Mutating a minibinder against a polyketide cyclase

The target was a polyketide cyclase from Pseudomonadota, possibly one domain of the full protein: MGNMNLKIQRDFDFPIARVWDVLGDFGNIGWGAPGIQVDQIGTGPGMTRRLHMPGMEPIDEVLEAIDHSARRFSYTIPRGMPMPITNYRAEVELESLGDDRCRVHWGAVGDATGDFTGEQAAEILNGAYAQMLDALNAHLSQG

The starting design was a helical minibinder of 63 residues: DKIEVVGFLLGMAKNLLKEAIKIEKKEKKNGKDNKKTEKIIKFLEKVAEKFLKIALKILKEMQ

Computed backbone of the complex, before any changes:
């Protein structure tokens, strides 16, 4: 187990099935990275969503496992991680809060790189997660 | 949409700079090794600058 650990949660005022339709479609990340070119390589566990950041090396996010009945998936970032973290592994799981609400649980482990502590790396990651969850809420509010 | 890409890049830069400020304040309070703190701050600022330069380039291309 690495020295970087993060677990966050956020409630959404949308049915769990609506939120899972977005999050469980691993290859479709445009809601969270609008305008970024994404290549989907493969399908199901082992598939890669490759994000082409302008002027940077691509970020490869690889689906490790997905369970649609549990509304849970896990993924890694073996290449292109822009934050000071290596051996990154994350898990996303949804929890129903009734017919019209749900909770997204998002956790990650990894190793802080360079002179960063695990806590510092986790706080940087927390900021990125907050940005993604804000984008998710905006996306759901449009549709 | 190019403006959406700019917004995403600015968000990334903001996150990095907010963390840099937080680290600087915390390490000054603790009296820790300023050389290590400077390296961490410089790294975060350098990555944030990269995002800002790309965003600016896109904005220029929209004019």
């Amino acid at each position: 187990m690495g020295n970087m650990n993060l677990k966050i949660q956020r409630d959404f005022d949308f049915p769990i099935a609506r939120v899972w339709d977005v999050l469980g479609d691993f290859g479709n990340i445009g809601w969270g990275a609008p305008g970024i070119q994404v290549d989907q390589i493969g399908t199901g566990p082992g598939m890669t969503r490759r994000l082409h950041m302008p002027g940077m090396e691509p970020i490869d996010e690889v689906l490790e496992a997905i369970d649609h009945s549990a509304r849970r998936f896990s993924y890694t970032i073996p290449r292109g991680m822009p934050m000071p973290i290596t051996n990154y592994r994350a898990e996303v799981e949804l929890e129903s809060l009734g017919d019209d609400r749900c909770r997204v649980h998002w956790g990650a482990v990894g190793d802080a790189t360079g002179d960063f502590t695990g806590e510092q790396a986790a706080e940087i990651l927390n900021g990125a997660y907050a940005q993604m969850l804000d984008a998710l809420n905006a996306h759901l509010s449009q549709g | 949409d190019k403006i959406e890409v700019v917004g995403f890049l600015l968000g990334m830069a903001k996150n990095l700079l907010k963390e840099a400020i937080k680290i600087e304040k915390k390490e000054k309070k603790n009296g820790k090794d300023n050389k290590k703190t400077e390296k961490i701050i410089k790294f975060l600022e350098k990555v944030a600058e990269k995002f800002l330069k790309i965003a600016l380039k896109i904005l220029k291309e929209m004019q």

The target site combined a helical stretch, from Gln120 to Gln131, with loops carrying Gly32 to Ile36, Met53 to Met56, Pro82, Asp115 and Phe116. The binder's first helix lay along the target helix and the Gly32 loop, while its second reached Phe116 and the Met53 loop. All structures and binding effects described here were computed, not measured. Each candidate added one mutation to the working design, the best obtained up to that point.

1. K26R scored below the starting design. Lys26, in the binder's first helix, had formed a salt bridge with the target's Glu119. Arginine preserved the positive charge, but the complex could not be modelled reliably, leaving its contacts unknown.

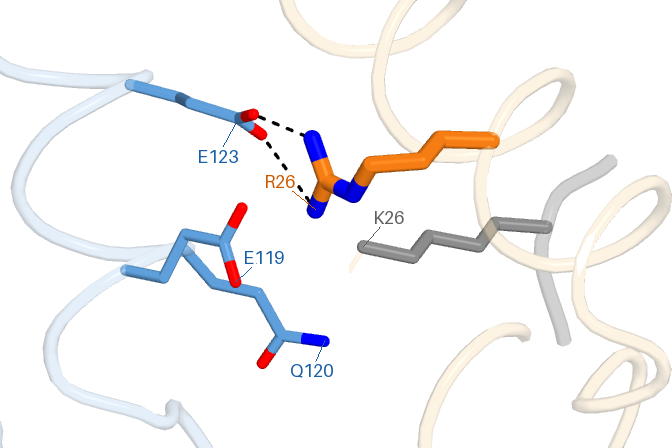
K26R near the target's Glu119, Gln120 and Glu123, with the old side chain gray, the new one orange and target residues blue. Only one of the repeated predictions is pictured each time, with dashes for its possible hydrogen bonds; the text follows the consensus of the predictions, so the two can differ.

2. The predicted effect of I54L was negative. Ile54, in the second helix, had rested against the target's Pro54. Leucine is the same size but branches farther from the backbone, so shape may have mattered, although there was no dependable structure to check.

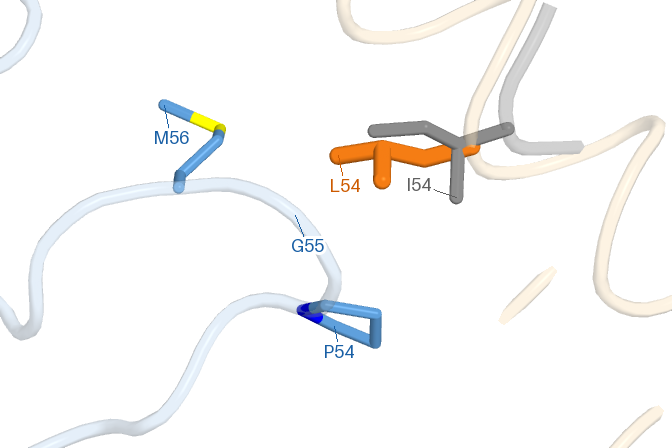
I54L beside the target's Pro54, Gly55 and Met56.

3. K50R underperformed in silico. Lys50, also in the second helix, had lain against the target's Met56. How the broader guanidinium group of arginine would sit there remained uncertain, as no trustworthy binding geometry emerged.

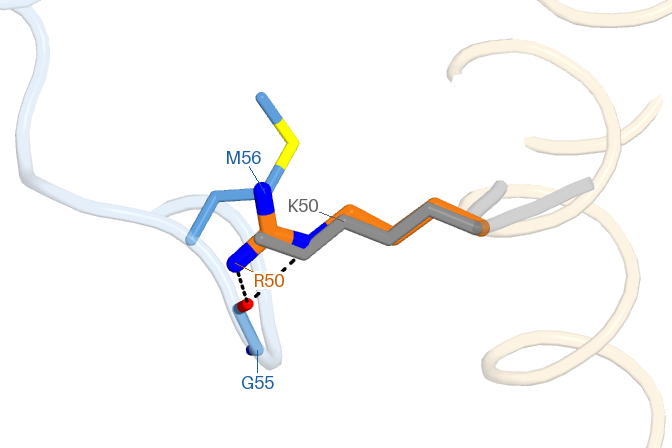
K50R with the target's Gly55 and Met56.

4. F43Y was a better predicted binder and became the working design. Both the old and new rings on the second helix met the target's Phe116, so aromatic packing survived the added hydroxyl. Elsewhere, the backbone of binder Phe8 lost a hydrogen bond to the target's Gln131. These contacts did not explain the gain.

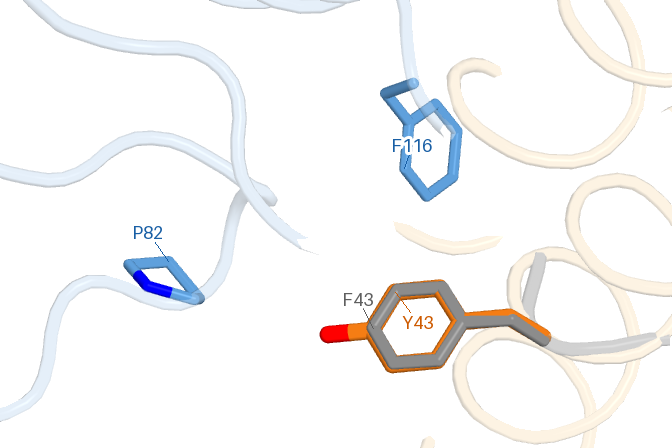
F43Y near the target's Pro82 and Phe116.

5. I40Y scored far below the working design. Ile40, roughly a turn from binder Tyr43, had fitted against the target's Asp115 and Phe116. The variant could not be placed with confidence; a long, rigid ring may have suited this spot poorly.

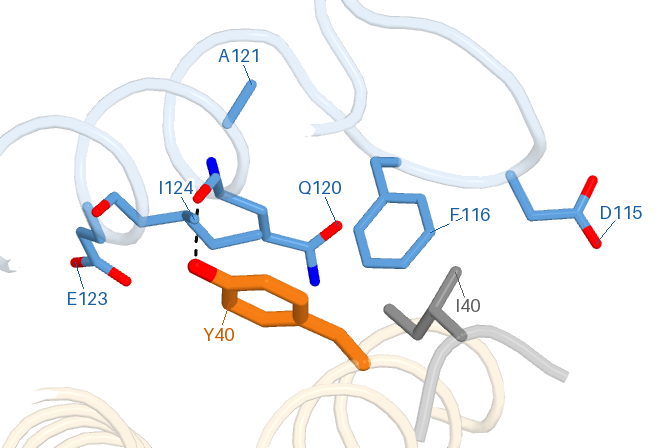
I40Y among the target's Asp115, Phe116, Gln120 and Ile124.

6. The predicted effect of E19I was about neutral, and Glu19 stayed. This first-helix glutamate had touched the target's Glu123 and Ile124, placing like charges close together. Isoleucine kept both contacts without the charge, and binder Lys22 gained contact with Glu123. The apparent repulsion may have cost little, or its removal was offset.

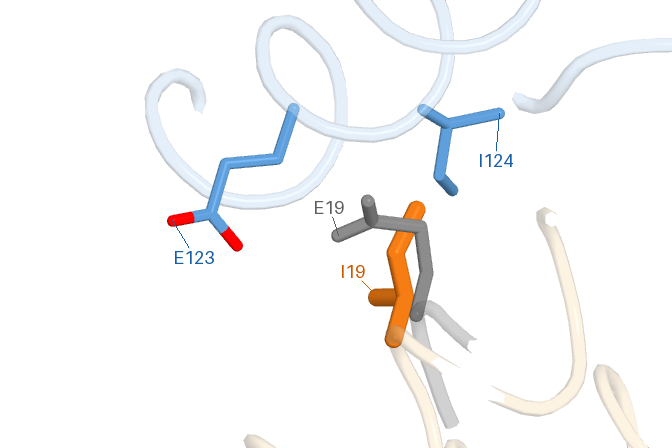
E19I next to the target's Glu123 and Ile124.

7. F8Y outperformed the working design in silico and was carried forward. Like phenylalanine, tyrosine at this first-helix position nestled against the target's nonpolar Ala33, Ile36 and Met53. Binder Met12 now reached Met53 as well, suggesting that the benefit came from closer hydrophobic packing nearby.

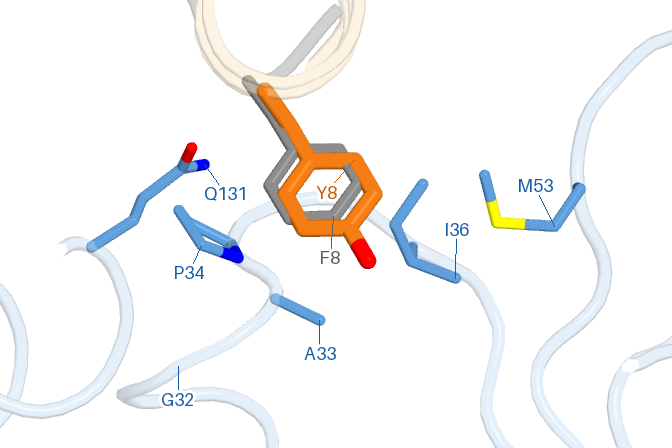
F8Y with target residues including Ala33, Ile36 and Met53.

8. Added to the design carrying Tyr8 and Tyr43, I40Y was computed to be strongly unfavorable. It again removed the isoleucine lying against the target's Asp115 and Phe116, and again yielded no reliable complex.

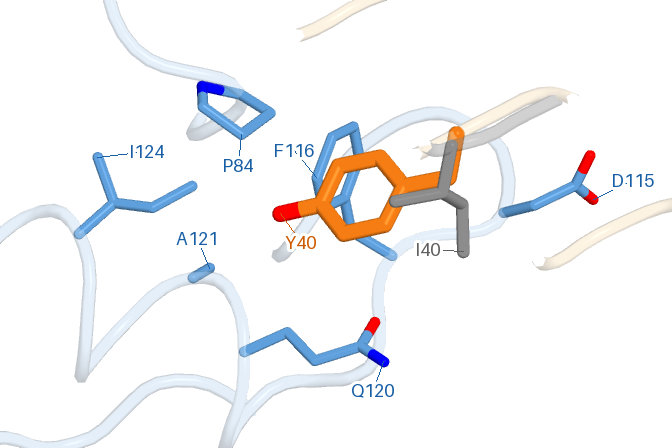
I40Y laid onto the earlier design's pose, near the target's Asp115, Phe116, Gln120 and Ile124.

9. In this same background, K50R was a poorer predicted binder. Lys50 had only grazed the target's Gly55 and Met56, whereas arginine hydrogen-bonded to the Gly55 backbone and leaned on Met56. Binder Leu44 also gained contact with the target's Ile124. The added contacts left the decline unexplained.

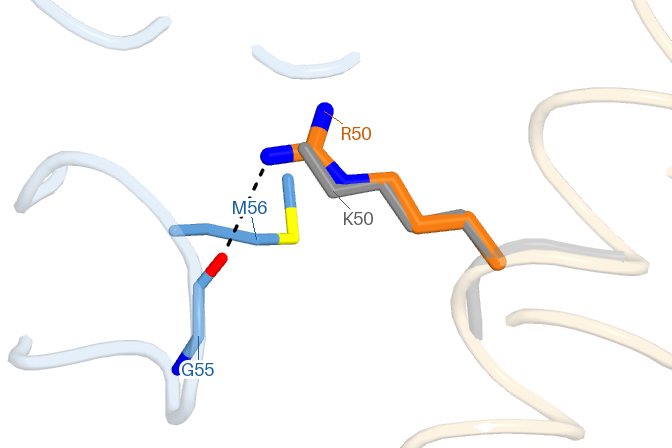
K50R beside the target's Gly55 and Met56.

10. E4I was computed to be unfavorable. Both side chains, near the start of the first helix, touched the target's Pro34. However, binder Tyr8 exchanged the target's Ala33 and Ile36 for packing and a backbone hydrogen bond with Gln131. Binder Met12 left Met53, while Tyr43 reached the target's Pro84. Loss of the nonpolar contacts plausibly outweighed the gains.

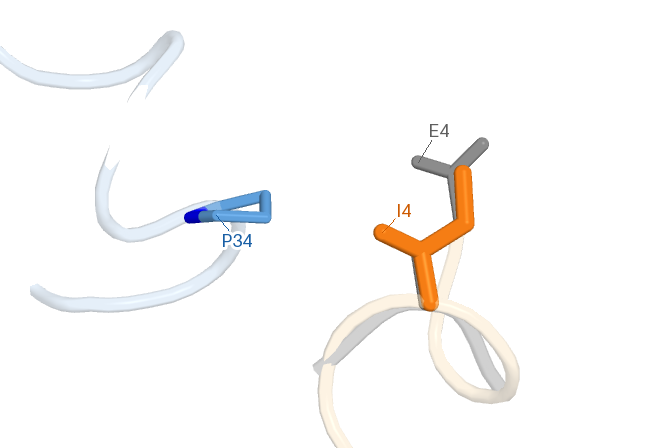
E4I at the target's Pro34, with the old binder laid onto the new pose.

11. With Tyr8 and Tyr43 present, K26R scored far above the working design and replaced it. Lys26 had by now only brushed the target's Glu119, whereas Arg26 formed a salt bridge with Glu123. On the second helix, Leu44 gained the target's Ile124 and Ile58 gained Pro54. Arginine's reach may have helped seat both helices. Since the same mutation had hurt the starting design, its value apparently depended on the background.

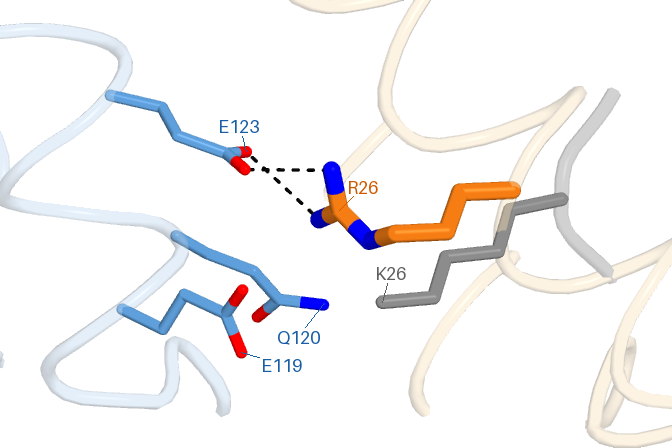
K26R with the target's Glu119, Gln120 and Glu123.

12. M12E underperformed in silico. Met12, in the first helix, had lain against the target's Met53; glutamate instead hydrogen-bonded to Gln131. Binder Lys36 also lost contact with the target's Asp115. A charged group was probably a poor substitute for methionine beside this nonpolar patch, even with a hydrogen-bond partner.

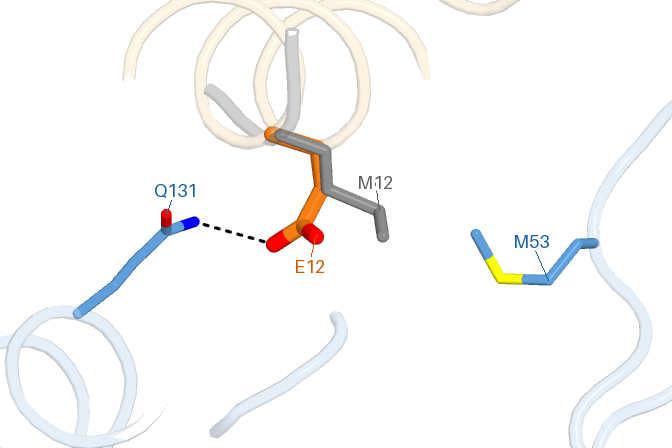
M12E near the target's Met53 and Gln131.

13. In the Arg26 background, the predicted effect of I40Y was strongly negative. Isoleucine had still been in contact with the target's Asp115 and Phe116, and once more no credible arrangement was found for the tyrosine variant.

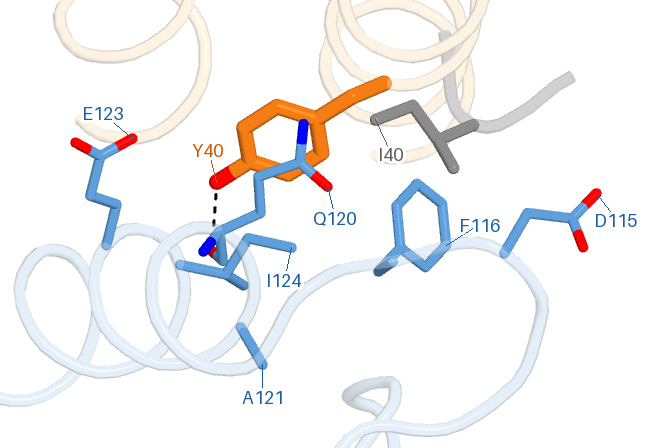
I40Y with the target's Asp115, Phe116, Gln120 and Ile124.

14. G11M scored about level with the working design and was not retained. Gly11, in the first helix, had made only slight contact with the target's Gln131, against which methionine laid a full side chain. Binder Tyr8 also gained the target's Pro34, and Ile23 gained Ile124. There was evidently room here, but little reward for filling it.

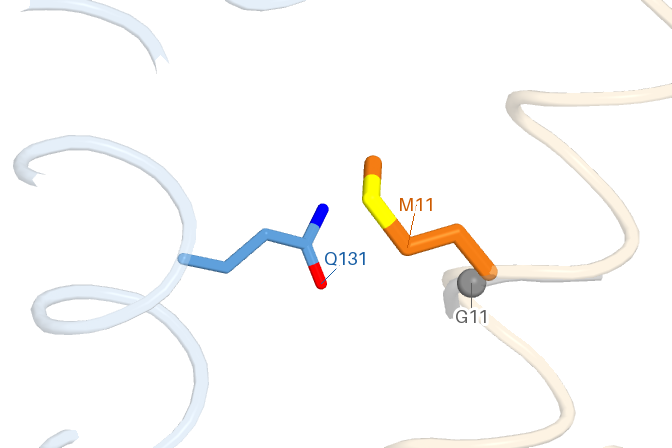
G11M beside the target's Gln131.

15. K39R was computed to be roughly neutral, so Lys39 remained. This second-helix lysine had scarcely reached the target's Asp115, while arginine formed a salt bridge with it. At the edge of the interface, competition from water may have made that pairing worth little.

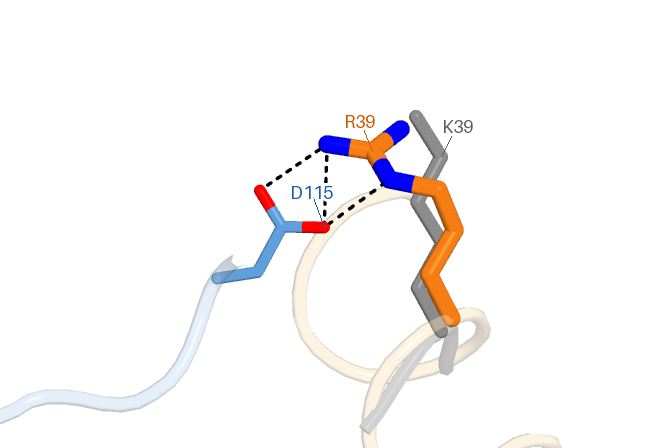
K39R next to the target's Asp115.

16. F51Y scored above the working design and was adopted. The ring on the second helix lay against the target's Met56 both before and after. Methionine is a good partner for aromatic rings, but the unchanged contact did not reveal why tyrosine was preferred.

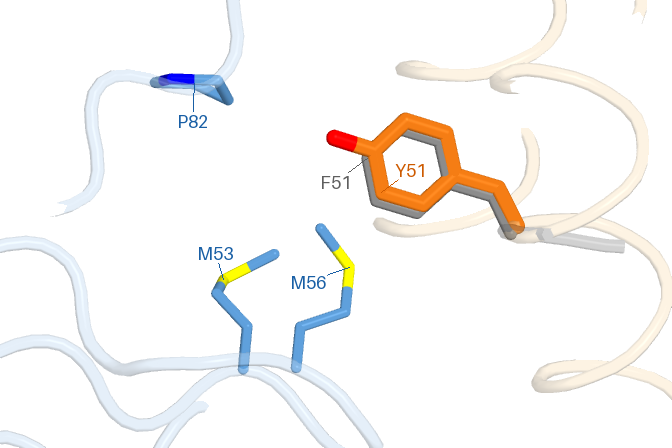
F51Y with the target's Met53, Met56 and Pro82.

17. N15T was a poorer predicted binder. Asn15, midway along the first helix, had hydrogen-bonded to the backbone of the target's Ile124 and touched Gly127. Threonine kept the Gly127 contact but bonded to Gln131 instead, and binder Gly11 lost its backbone bond to that residue. Binder Val5 and Met12 lost the target's Pro54 and Pro82, respectively, while Tyr8 gained Pro34 and Glu27 bonded to Gln120. Asparagine's longer amide side chain may have anchored the helix better.

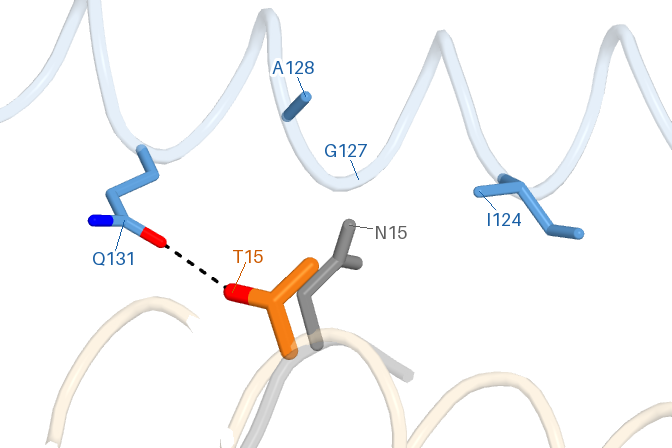
N15T among the target's Ile124, Gly127, Ala128 and Gln131.

18. Combined with Tyr51, I40Y underperformed by a wide margin in silico. This time it could be modelled: tyrosine kept the target's Phe116, left Asp115, touched Gln120 and Ile124, and hydrogen-bonded to the Gln120 backbone. Binder Met12 moved from the target's Met53 and Pro82 to Gln131, taking over Gly11's backbone bond, and Tyr43 reached Pro84. The bulky ring may have been accommodated only by disturbing the wider interface, consistent with its earlier losses.

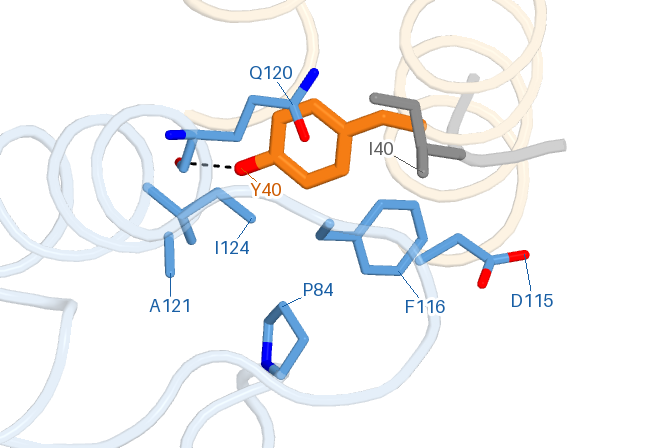
I40Y near the target's Asp115, Phe116, Gln120 and Ile124.

19. The predicted effect of Y51I was close to neutral, and Tyr51 was kept. Tyrosine had rested on the target's Met56, which the smaller isoleucine hardly reached. Close aromatic packing therefore seemed dispensable here, and the contacts did not explain why both residues did better than phenylalanine would be expected to.

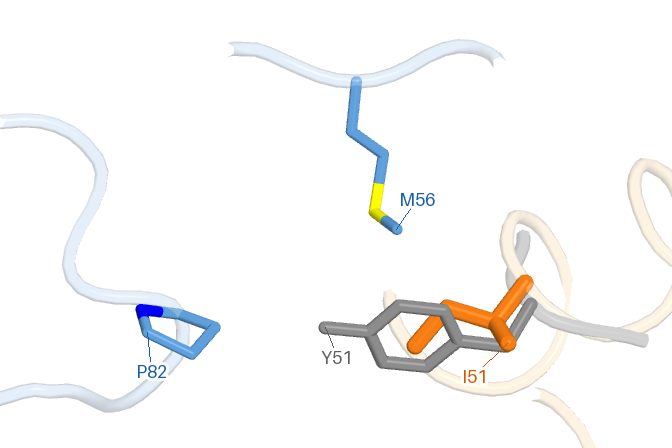
Y51I beside the target's Met56 and Pro82.

The best design carried F8Y, K26R, F43Y and F51Y. It scored far above the starting design, and its interface was predicted with confidence: DKIEVVGYLLGMAKNLLKEAIKIEKREKKNGKDNKKTEKIIKYLEKVAEKYLKIALKILKEMQ

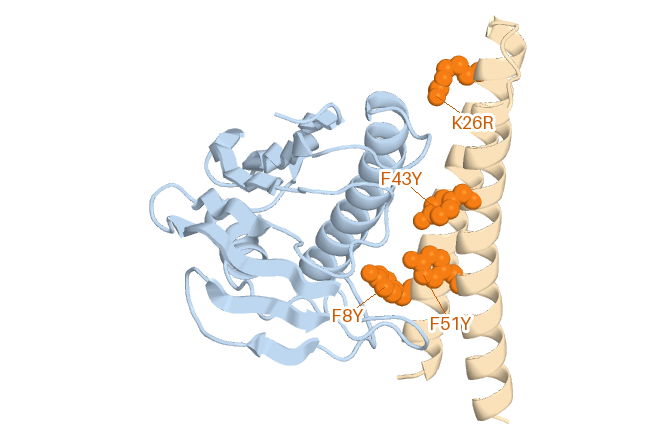
The final complex, with the target pale blue, the binder pale orange and side chains that differ from the start as orange spheres.

Against this target, the predictions favored hydrophobic packing on the loops and specific polar contacts along the helix. On the binder's first helix, they favored Tyr8 against the target's Ala33, Ile36 and Met53, a nonpolar Met12 against Met53 and Pro82, and Asn15 bonded to the Ile124 backbone. Arg26, paired with the target's Glu123, gave the largest predicted gain, but only once Tyr8 and Tyr43 were present. On the second helix, they favored a compact Ile40 and an aromatic Tyr43 around the target's Phe116, joined by Leu44, with Ile54 and Ile58 against the target's Pro54. Binder position 51 accepted tyrosine or isoleucine, and the mutations tried at 11, 19 and 39 made little difference.

The predictions weighed most heavily against tyrosine at binder position 40, and also against glutamate at 12, threonine at 15, isoleucine at 4, arginine at 50 and leucine at 54. An added hydrogen bond or salt bridge did not by itself ensure a predicted gain, and candidates that pulled Met12 away from the target's Met53 fared worse.